# Side-chain swaps at a nanobody interface with tRNA (adenine(22)-N(1))-methyltransferase

The binder, a nanobody, covers a mostly helical surface of tRNA (adenine(22)-N(1))-methyltransferase, where leucine and valine side chains lie among lysines and arginines. All structures and outcomes here come from a structure prediction model, not from measurement, and real binding may differ.

Target sequence: MDISKRLQAVAALVSYPQVADIGTDHGYVPIFLHSLGKLTRGFACDVRKGPLEKARENILLYGAQEIIETRLGSGLLPMQPKEAQTAVIAGMGGMLTIRILKDSPEVAASLKELILAPQHDVDAVRRYLHTIGFSIETEEMLKEDGKYYNILRCIPGEEKYHREIDYLYGKGLLLQKNPFLKELLTAEERKYCLVEKRLLESQTENAKERLLQVREKLGFMREALACL

Starting nanobody sequence: QVQLQESGGGLVQPGGSLRLSCAASGSISSNYVVGWYRQAPGKQREPVAISLTEPDTWYAEPVKGRFTISRDNAQNKVYLQMNSLKPEDTAVYYCWLYDSDGNYESWGQGTQVTVSS

Computed backbone of the complex, before any changes:
């Protein structure tokens, strides 16, 4: 089994031995946790039969069939409250991640831990977590094959950030002075600066409206870069 | 540096459609900004569409809802789909690209679009 940087980072953050892997593709998360001795019960969940059949095949191949079960269903719907301590939701967009949690509020409220790796809309995910009583204990950012990945470890707790940049970019990543976040924001600032220059060449009203939006984003990026 | 070449311009009747293509020669990163400008006779060049990432795209008000920018990263091409064309859309259209990893920008040579009956 090849071990990606993302899989290793997810596994390192899991703190409880009863784990649901939501949107499992091949079952590798619970299988890898089993190989590390970190798993007593696993649930590989997917809405699609093909990925679940692959997960079942891999579970058998690695001898984990006694503790890892496959379940067909959307998000957390195939789970009952307290069956798992940790839910892993990775490889999907932030709005779908939010939908999964919103559609299963009793299951979500029973979890001791969420390991989330949203591919986009990460700020919306951070805001939503705070509305449902989860704090963000740890954030990671890593780079693999030229792409940046966010991973959030969340536990029950009341939390609210005070700065917009904490939601936009991650308070944990800002405090740790994460070098990948600095790299990402430096490139983004360059892009937005050039777009600002191109919009200044136009005198139309909607170019002026877009310019205000671009300058607001530049302001947030510069505030964050000052922390990094 | 990348060189850009537009194609797909021409003569079209009002209400018609055209798809402009911008081919990039050389290697570009996956981290780039693309846009389209146009210049009508006797007027200043103006931006028409600027795309940072999908769906973060700005369209000039006269073309909003009628024009759509898109990317084909596998072929190093950018497109401008122009629907419901009007005579006031008559202009030379220029492709523009900024590669943030290479920190350079490039302009195409332009392609003529003429909308007339």
């Amino acid at each position: 089994m090849d071990i990606s940087k993302r899989l290793q980072a997810v596994a390192a953050l899991v703190s409880y031995p009863q784990v649901a892997d939501i949107g499992t593709d091949h079952g590798y998360v619970p299988i890898f946790l089993h190989s590390l001795g970190k798993l007593t019960r696993g649930f590989a969940c997917d809405v699609r039969k093909g990925p679940l059949e692959k997960a079942r095949e891999n579970i058998l191949l690695y001898g984990a069939q006694e503790i890892i079960e496959t379940r067909l269903g959307s998000g957390l719907l195939p789970m009952q409250p307290k069956e798992a301590q940790t839910a892993v939701i990775a490889g999907m967009g932030g709005m779908l991640t939010i939908r999964i949690l919103k559609d299963s509020p009793e299951v979500a409220a029973s979890l001791k831990e969420l390991i989330l790796a949203p591919q986009h809309d990460v700020d919306a995910v951070r805001r939503y977590l705070h509305t449902i009583g989860f704090s963000i204990e740890t954030e990671e950012m890593l780079k693999e094959d030229g792409k940046y990945y966010n991973i959030l470890r969340c536990i029950p707790g009341e939390e609210k950030y005070h700065r917009e940049i904490d939601y936009l970019y991650g308070k944990g990543l800002l405090l740790q002075k994460n070098p990948f976040l600095k790299e990402l924001l430096t490139a983004e600032e360059r892009k937005y600066c050039l777009v600002e220059k191109r919009l200044l060449e136009s005198q139309t009203e909607n170019a002026k409206e877009r310019l205000l939006q671009v300058r607001e984003k530049l302001g947030f990026m510069r505030e964050a870069l000052a922390c990094l | 540096q990348v060189q850009l070449q537009e194609s797909g311009g021409g003569l079209v009747q009002p209400g018609g459609s055209l798809r402009l293509s911008c081919a990039a020669s050389g290697s570009i990163s996956s981290n780039y900004v693309v846009g389209w400008y146009r210049q009508a006779p006797g007027k200043q060049r103006e931006p028409v569409a600027i795309s940072l990432t999908e769906p973060d795209t700005w369209y000039a008000e006269p073309v909003k809802g009628r024009f759509t920018i898109s990317r084909d990263n596998a072929q190093n091409k950018v497109y401008l789909q122009m629907n419901s064309l009007k005579p006031e859309d008559t202009a030379v259209y220029y492709c523009w690209l900024y590669d943030s990893d290479g920190n350079y920008e490039s302009w195409g040579q332009g392609t003529q679009v003429t909308v007339s009956s």

Numbering is sequential along each chain and follows no antibody scheme. Residues named here with numbers up to 117 are the nanobody's, and higher numbers are the target's. Initially, CDR1 and CDR3 meet the target around Arg190, Lys191 and Leu194, CDR2 covers Val195 and Leu199 and reaches Arg210, and the framework touches Arg198 through Asn206. Each candidate is made from the current lead, the best design so far, and compared with it.

## The CDR3 loop and its CDR1 and CDR2 neighbours

The first candidate swaps Asp101 to Glu in CDR3, and the modelled interaction gets stronger. Neither residue has a steady target contact, and the nanobody's Asp56 even loses its hydrogen bond to Tyr192 and its salt bridge with Lys217. The contacts do not explain the gain. Glu101 is carried forward.

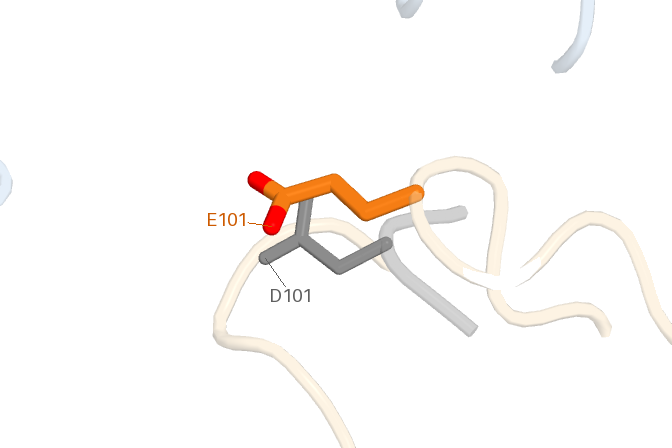
Asp101 to Glu, with no target residue near enough to draw; in the close-ups, old side chains are gray, new ones orange and target residues blue. The close-ups each come from a single predicted structure, whose polar contacts are dashed; the discussion ignores those that don't recur across predictions.

Combining Val33 to Trp, Ser100 to Tyr and Glu101 to Leu is predicted to destabilize the complex greatly. The model finds no reliable way to seat this candidate. In the lead, Val33 of CDR1 rests against the target's Lys191 and Val195, and Ser100 touches Lys191 while its backbone hydrogen-bonds to Arg190. Large rings may not fit so close to the helix, though no single swap can be blamed.

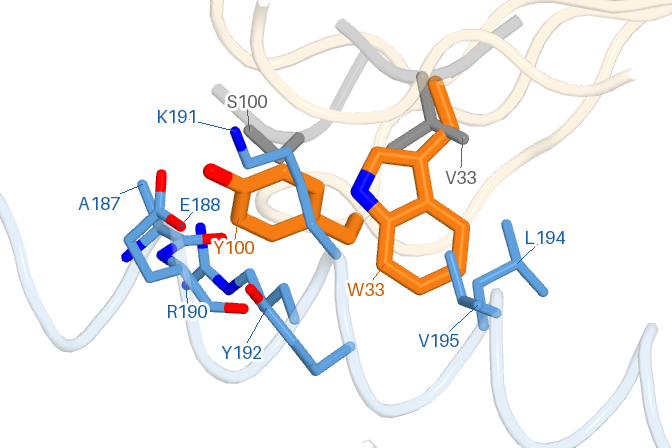
Val33 to Trp and Ser100 to Tyr, laid onto the earlier design's pose, with target residues including Arg190, Lys191 and Val195.

With Tyr32 to Met, Leu52 to Phe and Trp58 to Arg, the modelled interaction becomes much weaker, and the placement is uncertain. Tyr32 has no steady contact to lose, but Leu52 lies against the target's Lys191, Tyr192 and Val195. Trp58 spans Leu199, Ser202, Asn206, Ala207 and Arg210 and hydrogen-bonds to the Asn206 backbone. An arginine there would trade a broad ring for a positive charge beside Arg210, one plausible cause among these swaps.

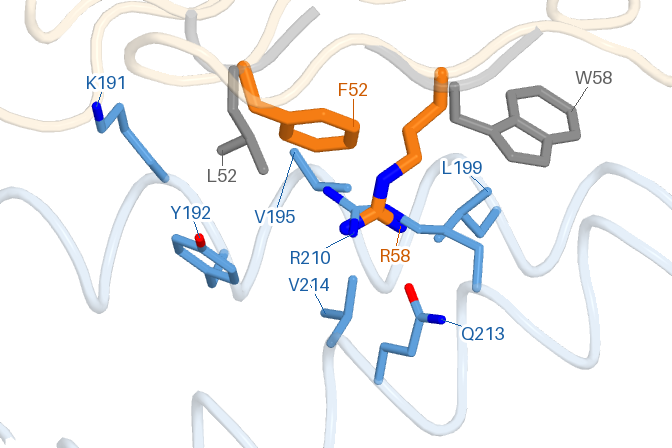
Trp58 to Arg and Leu52 to Phe, laid onto the earlier design's pose, with target residues including Tyr192, Val195, Leu199 and Arg210.

The next candidate carries Trp58 to Gln, Ser100 to Gln and Glu105 to Tyr, and a large destabilization is predicted. No dependable binding geometry emerges. Besides altering position 100, the swaps remove the Trp58 ring and the acid of Glu105, which in the lead touches Leu194 and forms a salt bridge with Arg198. Either loss could matter.

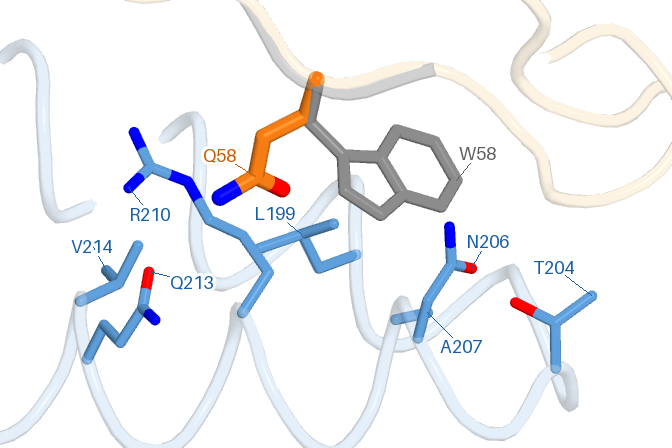
Trp58 to Gln, laid onto the earlier design's pose, with target residues including Leu199, Asn206, Ala207 and Arg210.

## The hydrophobic centre and the CDR3 edge

Swapping only Ile50 to Tyr makes the modelled interaction much weaker. In the lead, this CDR2 isoleucine nestles against the target's Val195, Arg198 and Leu199, whereas the tyrosine candidate cannot be placed with confidence. The ring may be too large for the space, or its hydroxyl may be costly to bury.

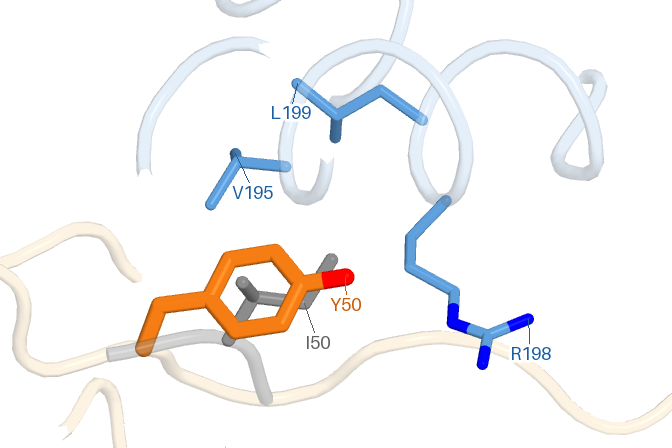
Ile50 to Tyr beside the target's Val195, Arg198 and Leu199.

Asn103 to Asp, in CDR3, is predicted to destabilize the complex. Neither side chain holds a steady target contact. Elsewhere, Asp56 regains its hydrogen bond to Tyr192, and Asn31 bonds to Lys191 through its backbone instead of its side chain. These changes offer no clear reason for the decline, so Asn103 stays.

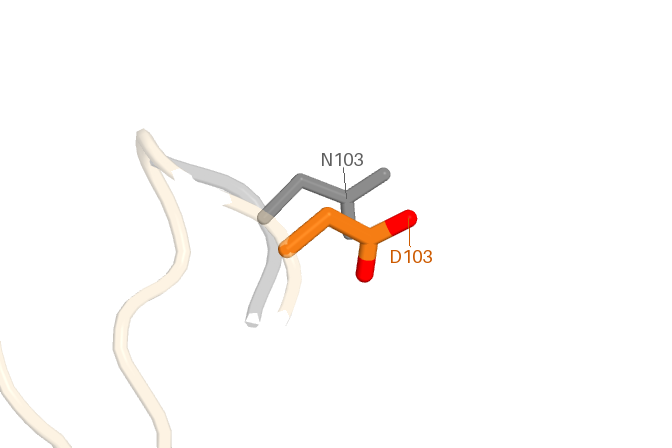
Asn103 to Asp, with no target residue near enough to draw.

When Ile50 is swapped to Phe, the modelled interaction weakens sharply. As with tyrosine, no trustworthy arrangement replaces the isoleucine's fit against Val195, Arg198 and Leu199. Since phenylalanine has no hydroxyl, the bulk and flat shape of the ring are the likelier problem in both candidates.

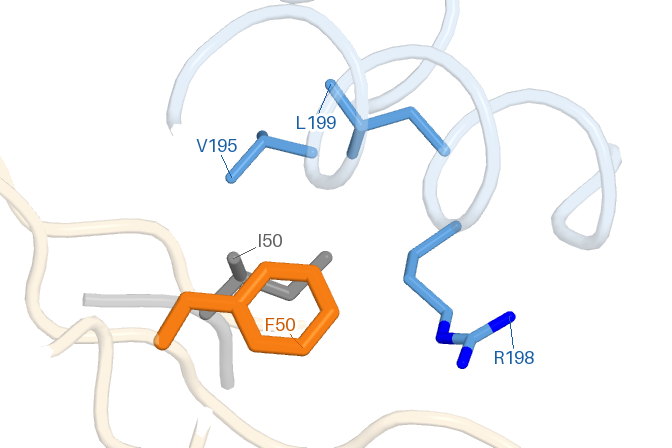
Ile50 to Phe beside the target's Val195, Arg198 and Leu199.

Leu52 to Ile, also in CDR2, is predicted to stabilize the complex. Both isomers touch the target's Lys191, Tyr192 and Val195, so no new partner accounts for the gain. Isoleucine branches closer to the backbone, which may fit this surface better or steady the local conformation. This candidate becomes the current lead.

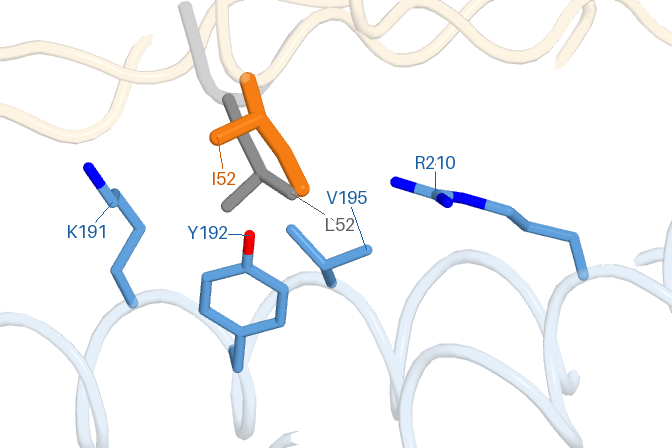
Leu52 to Ile beside the target's Lys191, Tyr192, Val195 and Arg210.

## The CDR1 and CDR3 contacts around Arg190 and Lys191

A candidate with Ser30 to Asp, Tyr98 to Phe and Ser100 to Gly gives a stronger modelled interaction. Position 30 has no steady contact before or after. Phe98 keeps the tyrosine's contacts with the target's Lys191 and Leu194 and adds Arg190. Ser100 only grazes the helix in the preceding lead, whereas Gly100 forms a backbone hydrogen bond to Arg190, as Glu101 now does too.

Asn31 switches to a backbone bond with Lys191, while Ile52 loses touch with Lys191 and Trp58 with Ser202. Shedding a hydroxyl at 98 and a side chain at 100 may let CDR3 settle closer to the helix, but the credit cannot be divided. All three swaps are carried forward.

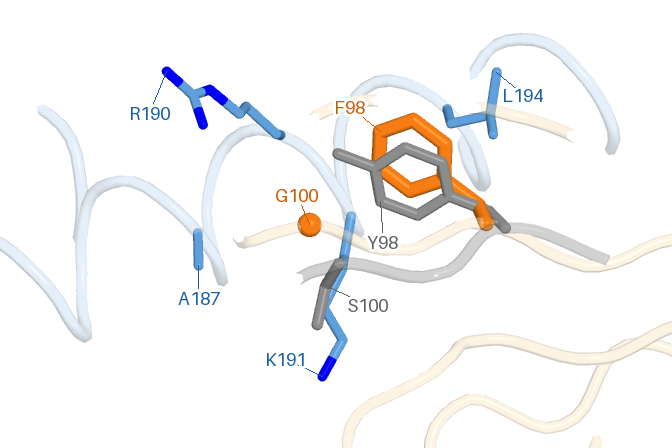
Tyr98 to Phe and Ser100 to Gly beside the target's Ala187, Arg190, Lys191 and Leu194.

The modelled interaction gets weaker with Phe98 to Leu. Leucine retains Leu194 but no longer reaches Arg190 or Lys191, and the nanobody shifts. Its framework gains contacts with the target's Thr204, Asn206 and Ala207, but Tyr37 and Pro47 let go of Glu201, and Asn31 loses its bond to Lys191. A flat ring probably covers the long aliphatic stems of arginine and lysine better than leucine can. Phe98 remains.

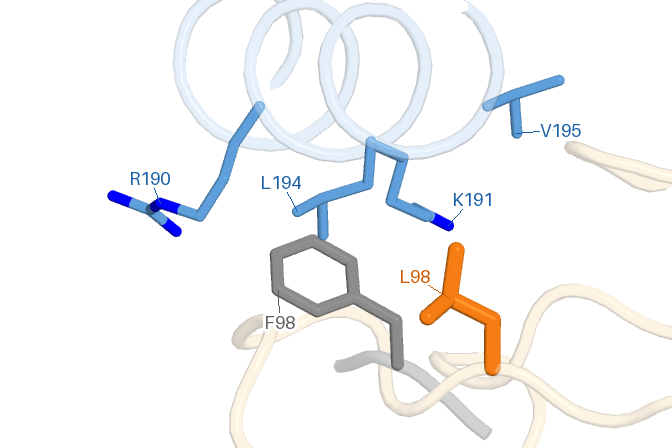
Phe98 to Leu beside the target's Arg190, Lys191, Leu194 and Val195.

Together, Val33 to Leu, Tyr59 to Trp and Asn103 to Asp are predicted to destabilize the complex markedly. Locally, little seems amiss: Leu33 adds Leu194 to the valine's contacts with Lys191 and Val195, Trp59 keeps the backbone hydrogen bond to Asn206, and Asp103 touches Arg190, as Asn103 does in the current lead. However, Ile50 loses Val195 and Leu199, and Pro47 loses Glu201. The longer Leu33 might prop the centre open, but it is not tested alone, and Asp103 is unfavorable by itself in an earlier lead.

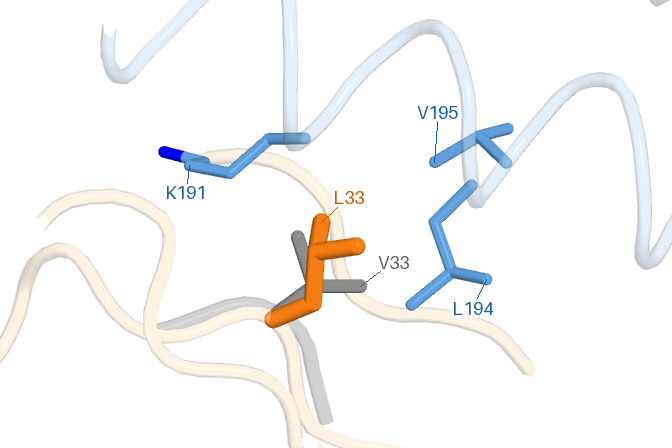
Val33 to Leu beside the target's Lys191, Leu194 and Val195.

## The two ends of the interface and the surface between

Trp58 to Tyr, made alone, weakens the modelled interaction. Tyrosine still lies against the target's Leu199, Asn206, Ala207 and Arg210, but the hydrogen bond to the Asn206 backbone disappears. In the framework, Tyr37 loses Arg198 and its hydrogen bond to Glu201, and Pro47 also leaves Glu201. Tryptophan appears to supply both a broad surface and a well-placed ring NH, and it stays in the lead.

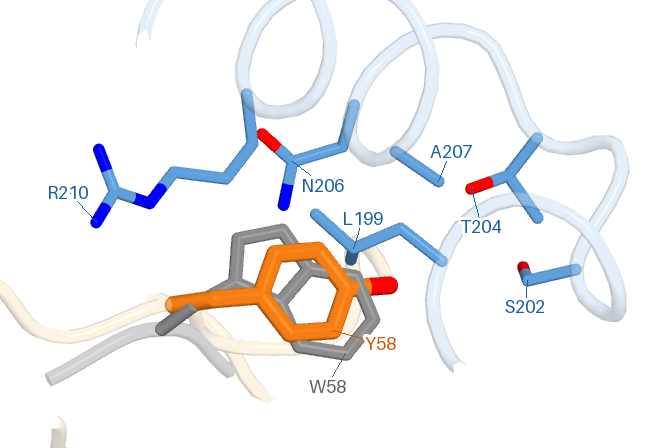
Trp58 to Tyr with target residues including Leu199, Asn206, Ala207 and Arg210.

Destabilization is predicted for Gly100 to Asp. The aspartate touches the target's Lys191 without forming a salt bridge, the backbone hydrogen bond to Arg190 is lost, and Asn103 also parts from Arg190. Although an acid might seem suited to this basic patch, the loop's close approach appears to be worth more. Gly100 is retained.

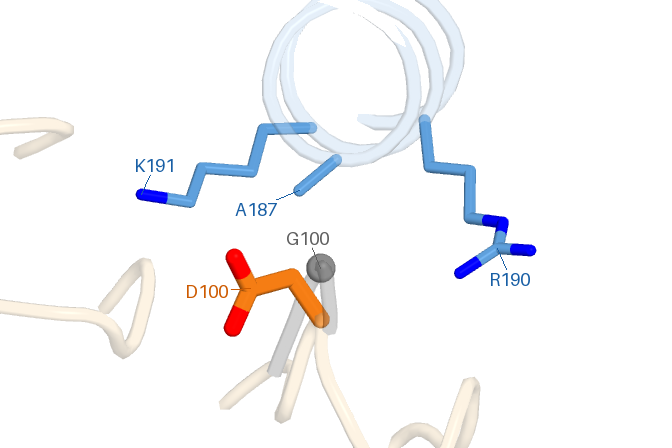
Gly100 to Asp beside the target's Ala187, Arg190 and Lys191.

Ile52 to Trp, Trp58 to Tyr and Trp96 to Leu jointly make the modelled interaction far weaker, leaving no credible placement. In the lead, Ile52 fits against the target's Tyr192 and Val195, and Trp96 covers Leu194 and Arg198. The candidate may crowd the first site while underfilling the second, and it also includes Tyr58, already unfavorable alone.

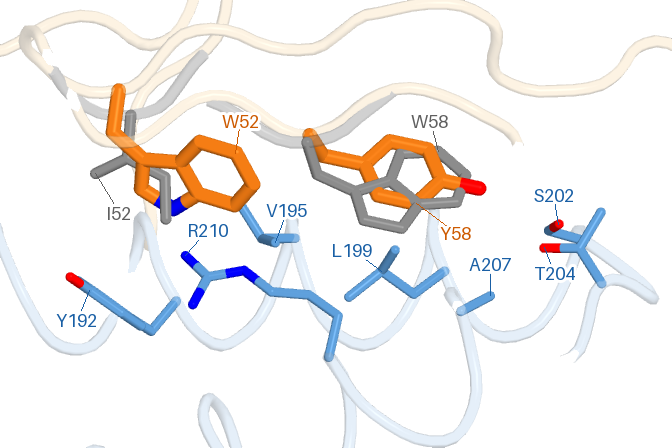
Ile52 to Trp and Trp58 to Tyr, laid onto the earlier design's pose, with target residues including Tyr192, Val195, Leu199 and Arg210.

For Asn31 to Thr, Asp56 to Ser and Glu105 to Pro, the prediction is a much less stable complex. The model cannot settle on a position for the nanobody. In the lead, Asn31 bonds to Lys191 through its backbone, Asp56 hydrogen-bonds to Tyr192 and pairs with Arg210 and Lys217, and Glu105 pairs with Arg198. Removing both acids probably costs much of the charge complementarity, though proline could also distort CDR3.

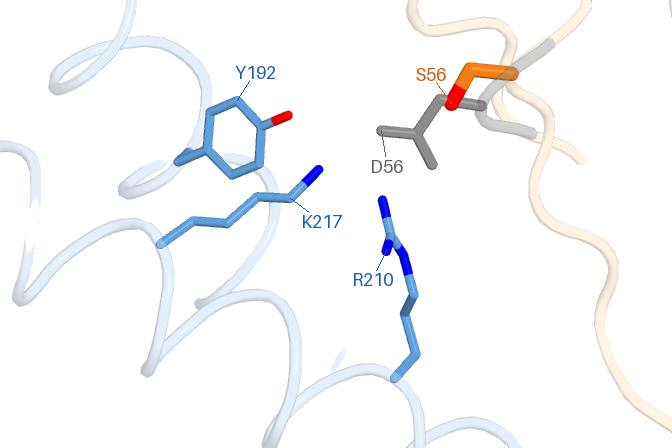
Asp56 to Ser, laid onto the earlier design's pose, beside the target's Tyr192, Arg210 and Lys217.

A candidate with Ile50 to Phe, Trp96 to Phe and Gly100 to Tyr has a far weaker modelled interaction. Phe50 keeps only Arg198, giving up Val195 and Leu199, and Phe96 keeps only Leu194. Tyr100 leans on Ala187 and Arg190 but lacks the glycine's backbone hydrogen bond. Asp30 and Thr53 gain bonds to the target's Lys191 and Glu188, respectively, while Asn31 loses Lys191, Val33 loses Val195 and Tyr37 loses its bond to Glu201. The new peripheral contacts apparently cannot offset a disrupted centre, consistent with the result for Phe50 alone.

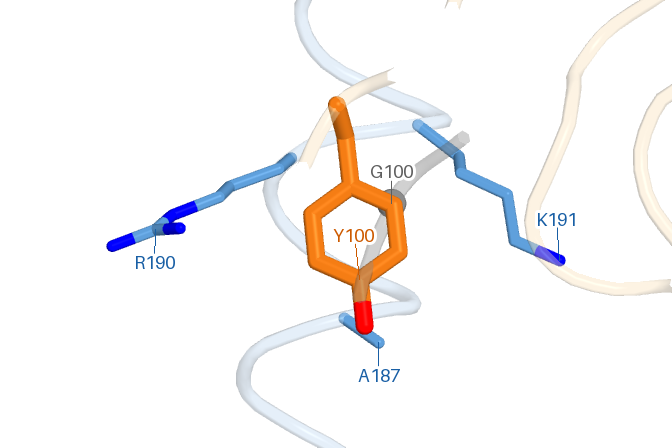
Gly100 to Tyr beside the target's Ala187, Arg190 and Lys191.

## The assembled interface

The best design overall carries Ser30 to Asp, Leu52 to Ile, Tyr98 to Phe, Ser100 to Gly and Asp101 to Glu. Its modelled interaction is much stronger than that of the starting nanobody, and its interface is predicted with confidence. In this structure, Glu101 forms a salt bridge with the target's Lys143, although it also lies near the like-charged Glu183.

Final nanobody sequence: QVQLQESGGGLVQPGGSLRLSCAASGSISDNYVVGWYRQAPGKQREPVAISITEPDTWYAEPVKGRFTISRDNAQNKVYLQMNSLKPEDTAVYYCWLFDGEGNYESWGQGTQVTVSS

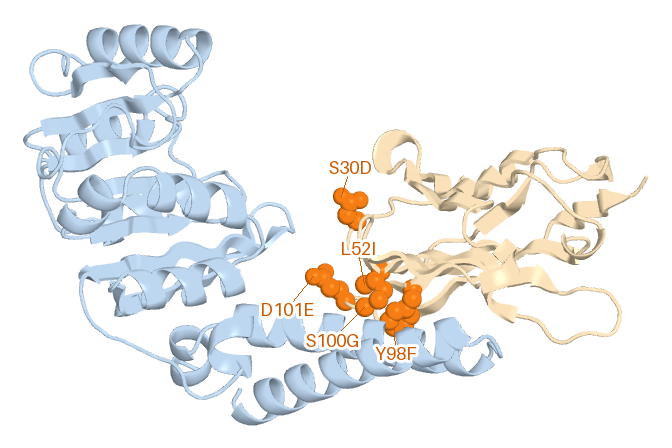
The whole final complex, with the target pale blue, the nanobody pale orange and the side chains that differ from the start as orange spheres.

Over the target's Val195 and Leu199, the predictions favor compact, branched side chains: isoleucine at nanobody positions 50 and 52, with valine retained at 33. They favor rings on either side, with Phe98 across Arg190, Lys191 and Leu194, and Trp58 between Leu199 and Arg210, where it also bonds to the Asn206 backbone. Glycine at 100 appears to suit the close approach to Arg190, and glutamate is preferred to aspartate at 101. Asp56 and Glu105 meet the target's positive charges and Trp96 covers Leu194 and Arg198, although these three are only ever swapped alongside other residues.

The predictions disfavor aromatic rings at 50, leucine at 98, tyrosine at 58 and aspartate at 100 or 103. On this basic surface, they favor keeping the existing salt bridges and the close hydrophobic fit over simply adding charge or bulk.